Interviewer: A histidine on a helix, next to the edge of a strand, marks this site on a Bet v I/Major latex protein domain-containing protein from asterids. Our binder is a nanobody.

The target sequence is: MFGRLCEEIEIKVAANEAWKIFGALELGHLAFQQLSDIIHKMEVLEGDGGAGTVIKLSLPGNTYCKEILKVVDQEKRVKIAELIEGGFLDMGFTFYQVRIEVIENAKDENSCTVKFTIEYEVKEDAAANASLVSIRPYVTMMNVGVDYLAKNKNK

The starting nanobody is: EVQLVESGGGLVQAGDSLRLSCTASGRTGSILLMAWFRQAPGKEREFVSVIEWITGKTDYADSVRGRFSISADSAKNTVYLQMNSLKPEDTAVYYCAVSRILEVNPEYTVELFSHWGQGTQVTVSS

A model of the two together, with the target as the first chain:
């Protein structure tokens, strides 16, 4: 069974400026304290925010997951983090990723759309576990990024 | 690879101040914490102070709270330890350290930190 969850927001910030935080490893660092009820520890195992960066997240119940930044495309302003170990993969999921996109507004160069998309595939015998997938942590990350841009805007 | 270079140590009198600095170079983009530890002769390395690199959040060992202040200059990849009202008990080699780990309610033990400087000596005479 394939599934998809999406959230987006329009902001009054140019796409290049918004990408400076939404495309950066620092977004997760800034959001960590607000996600502490579901992420107990975050460790950068490899990389420094580019494609190939591996992050380990410690989760409730002495469990963990690992994700890789599969794509960090500076021109298209697309970042994709794919789950490669643990978490949903231990619950009958065969695929789980989050895509972050910063999309230019063709009619207003001083605004853009930020879009977070979860995409997953789960085995039929575990299809009930799809209800555990939530966009809420990424809405928190979205709000953290928006707040960061508002504080650091000199316009 | 991250390299750390400390400076600013020396010999001072009790009640004096010193400022230590630590500059990070190399692959610094994965640094989440920068900290100071110290090791007195015959003792184990102990936590002094920490700063979260991105947020600026700080913490201190109880023995130095109110006397020492940690700060950062991100443009220079440098952290500072301002040490005021120094006591003979503050005599130690001071080490800069970095971590790539964030934890909820962390214990700032040696094991949390992956890269270390060579240390700078601080000696406080009575």
């Amino acid at each position: 069974m394939f599934g998809r969850l999406c959230e987006e927001i329009e902001i009054k910030v140019a796409a290049n400026e918004a990408w400076k935080i939404f495309g950066a490893l620092e977004l997760g660092h800034l959001a960590f304290q607000q996600l502490s009820d579901i992420i107990h520890k975050m460790e950068v195992l490899e990389g420094d925010g580019g494609a190939g960066t591996v992050i380990k997240l410690s989760l409730p119940g002495n469990t963990y997951c690992k994700e890789i930044l599969k794509v960090v495309d500076q021109e298209k302003r697309v970042k994709i983090a794919e789950l490669i170990e643990g978490g949903f993969l231990d619950m009958g999921f065969t695929f789980y990723q989050v895509r972050i996109e910063v999309i230019e507004n063709a009619k207003d160069e001083n605004s853009c759309t930020v879009k977070f998309t979860i995409e997953y595939e789960v085995k039929e015998d575990a299809a009930a576990n799809a209800s555990l997938v939530s966009i809420r942590p990424y809405v928190t990350m979205m709000n953290v990024g928006v707040d960061y841009l508002a504080k650091n805007k000199n316009k | 690879e991250v390299q750390l270079v400390e400076s600013g140590g020396g010999l001072v009198q009790a009640g004096d101040s010193l400022r230590l600095s630590c500059t990070a170079s190399g692959r610094t983009g994965s640094i989440l914490l920068m900290a100071w530890f110290r090791q007195a002769p015959g003792k184990e390395r102990e936590f002094v102070s920490v700063i979260e690199w991105i947020t600026g959040k700080t913490d201190y060992a109880d023995s130095v709270r109110g006397r020492f202040s940690i700060s950062a200059d991100s443009a220079k990849n440098t952290v500072y330890l301002q040490m005021n009202s120094l006591k003979p008990e503050d005599t130690a080699v001071y080490y800069c350290a970095v971590s790539r780990i964030l934890e909820v309610n962390p214990e700032y033990t040696v094991e949390l930190f992956s890269h270390w400087g060579q240390g700078t000596q601080v000696t406080v005479s009575s």

How do they meet?

Designer: That histidine is the target's His29, numbering each chain sequentially. The binder's CDR3 pairs backbone to backbone with target His40, Met42 and Val44, while CDR1 and CDR2 touch the helix. The structures are models, so every effect on binding is computed rather than measured.

Interviewer: What does the first candidate, Arg100Thr/Leu102Met in CDR3, do?

Designer: It is a predicted loss. Originally, binder Arg100 pairs with the backbone of target Val44, and binder Leu102 pairs with target Met42 while resting on target Phe32. The candidate has no reliable pose, and neither edit can be blamed individually.

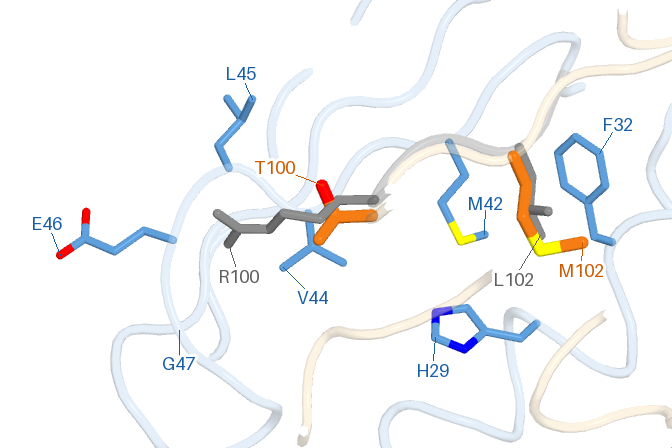
Arg100Thr/Leu102Met near target Phe32, Met42 and Val44, with old side chains gray, new ones orange and target residues blue. Only one of the repeated predictions is pictured each time, with dashes for its possible hydrogen bonds; the text counts only contacts that most of the models share.

Interviewer: And Ile101Pro/Leu102Met?

Designer: Computed binding goes down. Binder Ile101 lies against target Lys41 and Glu43, but the edited loop finds no dependable placement. Proline restricts the backbone and could distort the strand pairing, though methionine may also contribute.

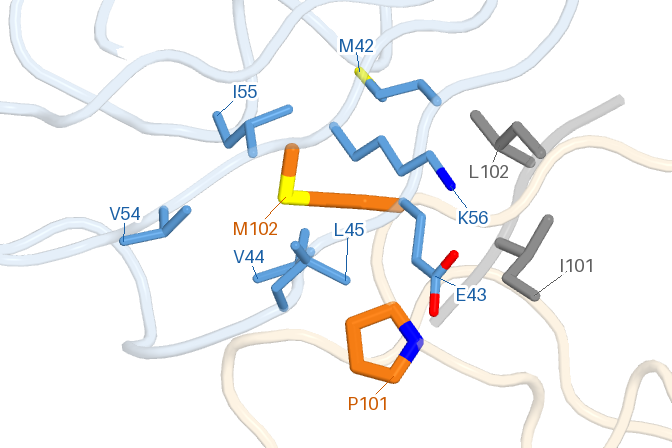
Ile101Pro/Leu102Met laid onto the earlier pose, near target Met42, Glu43 and Val44.

Interviewer: What about Arg27Asn, in CDR1?

Designer: Predicted binding is essentially unchanged, so the baseline, our best design so far, stays. Both side chains only graze target Gly47 and Asp48, which suggests the positive charge contributes little in this pose.

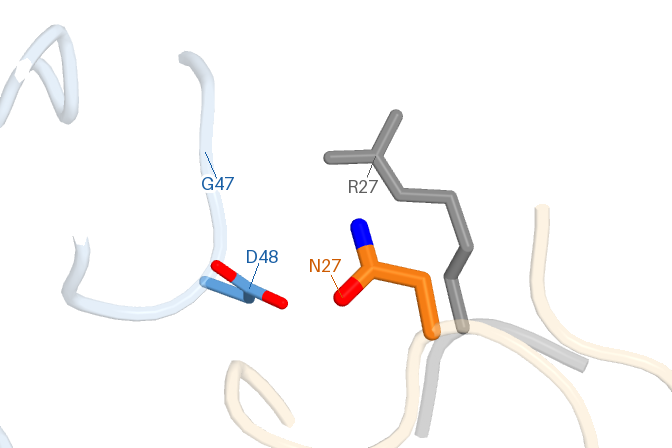
Arg27Asn beside target Gly47 and Asp48.

Interviewer: How does Ile101Leu/Glu103Ile fare?

Designer: It is a poorer predicted binder. In the baseline, binder Glu103 forms a salt bridge with target Lys41, which isoleucine cannot make. Position 101 also changes shape against that lysine, and with the pose uncertain, I cannot separate the effects.

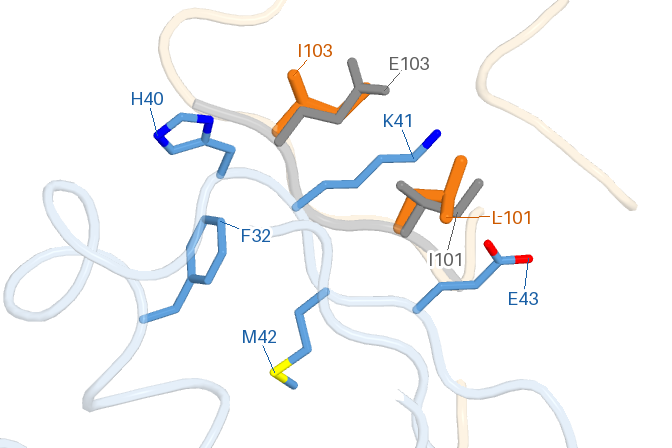
Ile101Leu/Glu103Ile near target Lys41 and Glu43.

Interviewer: Suppose the only edit is Arg100Met.

Designer: It comes out about level by the score and is not kept. Methionine preserves the hydrogen bond to target Val44. That bond joins the two backbones, so it need not depend on arginine's side chain.

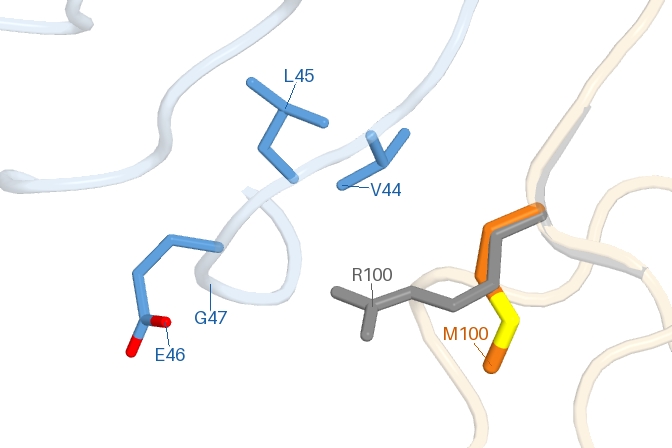
Arg100Met beside target Val44 and Glu46.

Interviewer: Moving to CDR2, what happens with Ile54Val?

Designer: That is a predicted gain, and it becomes the baseline. Isoleucine touches Glu26 and Leu30 on the target helix; valine keeps those contacts and adds His29. Being one carbon smaller may let it settle closer to the helix.

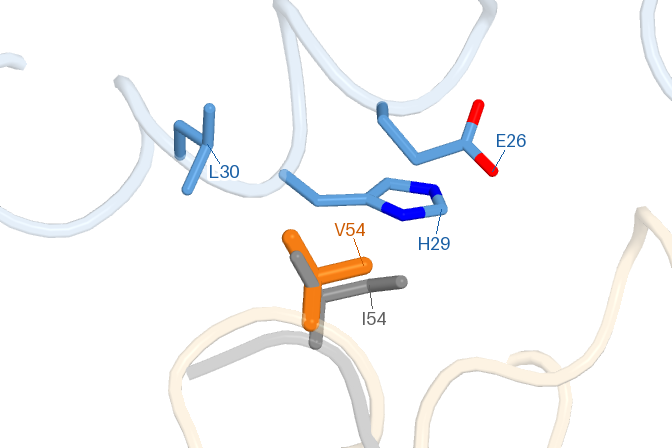
Ile54Val against target Glu26, His29 and Leu30.

Interviewer: With Val54 in place, what does Ile101Leu do alone?

Designer: Computed binding drops sharply. Isoleucine's packing on target Lys41 and Glu43 gives way to an unreliable pose. The two residues are isomers, so shape is the likely issue: isoleucine branches next to the backbone, which favors an extended strand, while leucine branches farther out.

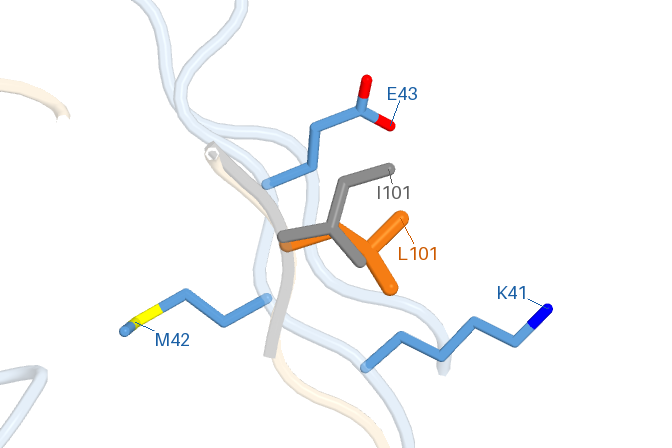
Ile101Leu near target Lys41 and Glu43.

Interviewer: And Val54Leu?

Designer: It is predicted to weaken binding. Valine fits against target Glu26, His29 and Leu30, whereas leucine leaves the model unsure where the nanobody sits. Its longer reach may crowd the helix.

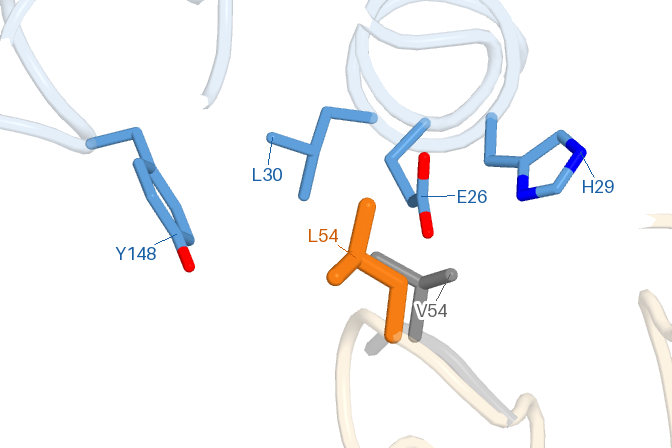
Val54Leu near target Glu26, His29 and Leu30.

Interviewer: Back in CDR3, what comes of Arg100Gly?

Designer: A predicted loss. The backbone pairing with target Val44 survives, but an extra hydrogen bond, which arginine's side chain makes to that residue's backbone in this baseline, disappears. Since methionine was tolerated earlier, I suspect glycine's flexibility matters more than the missing bond.

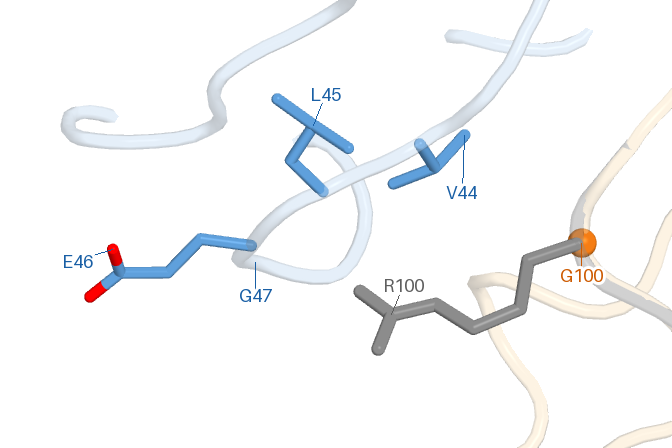
Arg100Gly beside target Val44 and Glu46.

Interviewer: What about Ser30Asp in CDR1?

Designer: It is inferior by the score. Both residues rest on target Val44, so the contacts do not explain the difference. One possibility is that the new negative charge is unwelcome near target Asp48.

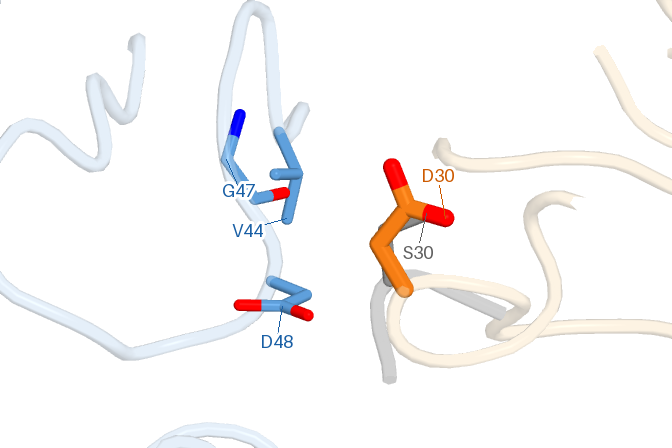
Ser30Asp near target Val44, Gly47 and Asp48.

Interviewer: How does the pair Arg100Met/Glu103Val do?

Designer: Computed binding falls. The baseline's hydrogen bonds to target Val44 and salt bridge to target Lys41 give way to an uncertain pose. Methionine alone was neutral on the earlier baseline, so suspicion falls on losing the binder's glutamate, although that edit is not isolated.

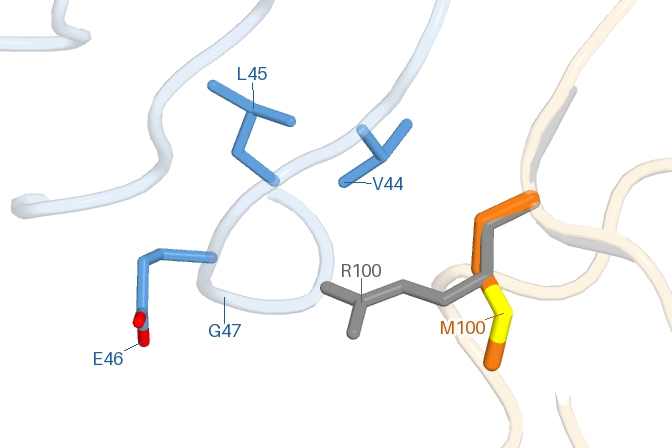
The Arg100Met edit of this pair, near target Val44 and Glu46.

Interviewer: And Arg100Val?

Designer: Predicted binding holds about steady, and arginine stays. Valine keeps the backbone pairing with target Val44 and, like glycine, lacks the side-chain hydrogen bond. That bond therefore looks dispensable, and valine's preference for strands may supply the order that glycine lacks.

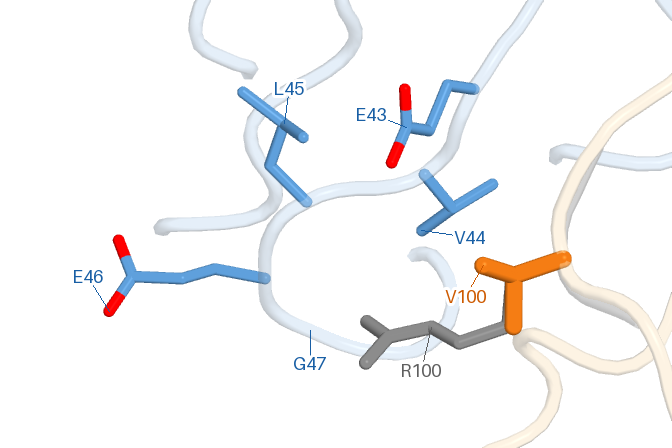
Arg100Val beside target Glu43 and Val44.

Interviewer: What does Val54His bring?

Designer: A poorer predicted binder. The new histidine still touches target Glu26 and His29, and even hydrogen bonds to the latter, but it loses target Leu30. The polar bond apparently does not make up for valine's compact, nonpolar fit.

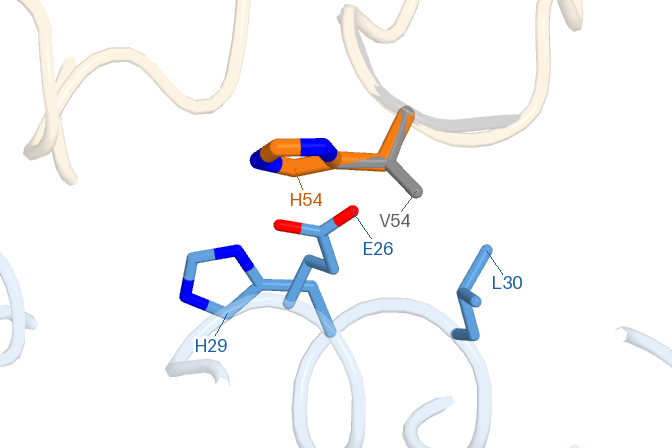
Val54His against target Glu26, His29 and Leu30.

Interviewer: What happens with Gly29Arg in CDR1?

Designer: It is a large predicted gain and becomes the baseline. Glycine only brushes target Leu25 and Asp48, while arginine packs against Asp48 and hydrogen bonds to it through the binder's backbone. Its neighbors join in: binder Arg27 packs on Asp48, binder Thr28 bonds to it through its own backbone, and binder Ser30 bonds to the backbone of target Gly47. Positive charge may suit this acidic spot, but no salt bridge appears, so I infer that much of the benefit comes from settling the whole loop.

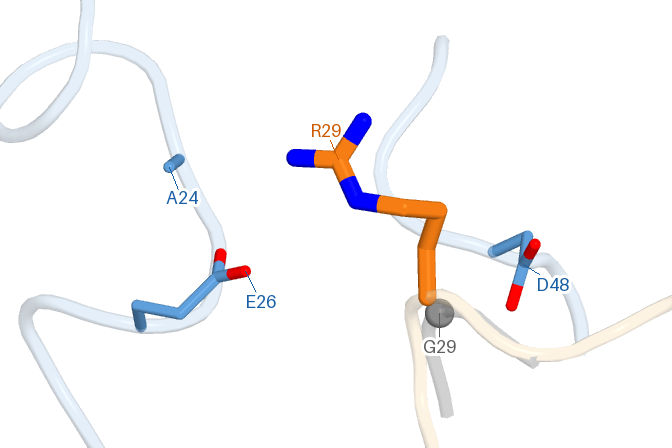
Gly29Arg near target Glu26 and Asp48.

Interviewer: And Leu32Phe/Leu112Tyr, in CDR1 and CDR3?

Designer: The pair is predicted to strengthen binding, and both edits are kept. Binder Leu32 touches only target His29, whereas phenylalanine also reaches target Met42 and Val44, spanning helix and strand. Binder Glu52 gains a hydrogen bond to His29 too. Position 112 makes no lasting target contact with either side chain. The phenylalanine ring is the more visible explanation, but an indirect effect of tyrosine remains possible.

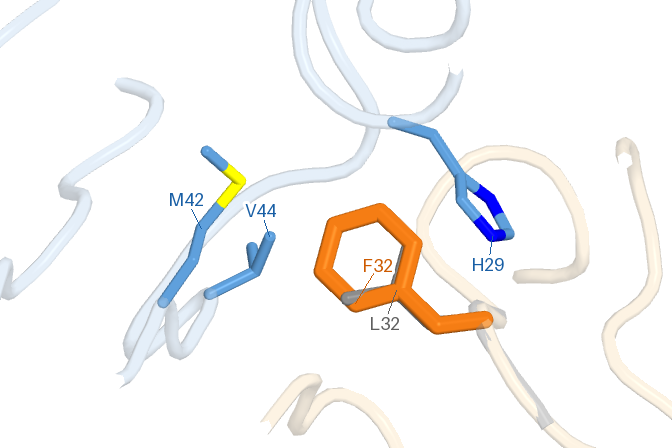
Leu32Phe against target His29, Met42 and Val44.

Interviewer: Which design is best overall?

Designer: The one carrying Gly29Arg/Leu32Phe/Ile54Val/Leu112Tyr. It is a far better predicted binder than the start, with a confidently modeled interface.

Its sequence is: EVQLVESGGGLVQAGDSLRLSCTASGRTRSIFLMAWFRQAPGKEREFVSVIEWVTGKTDYADSVRGRFSISADSAKNTVYLQMNSLKPEDTAVYYCAVSRILEVNPEYTVEYFSHWGQGTQVTVSS

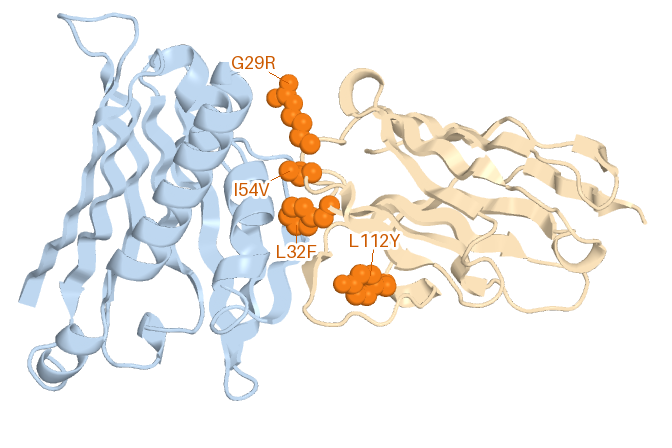
The final complex, with the target pale blue, the binder pale orange and side chains that differ from the start as orange spheres.

Interviewer: So what does this target want from a binder?

Designer: The predictions favor an extended CDR3 whose positions 100, 102 and 104 pair with the target's strand edge, with binder Leu102 and Val104 covering target Phe32. Position 100 accepts arginine, methionine or valine, but 101 prefers isoleucine. Binder Glu103 seems worth keeping against target Lys41, though it was only replaced in paired edits and the final model shows packing without the salt bridge.

Around target His29, they favor a small branched valine at binder position 54 and, with Tyr112 present, an aromatic ring at 32. At target Gly47 and Asp48, they favor a CDR1 held by hydrogen bonds, with arginine at 29 and serine at 30.

They disfavor aspartate at binder position 30, leucine or histidine at 54, glycine at 100 and especially leucine at 101. Every paired edit within positions 100 to 103 is also a predicted loss, so that stretch calls for the most care.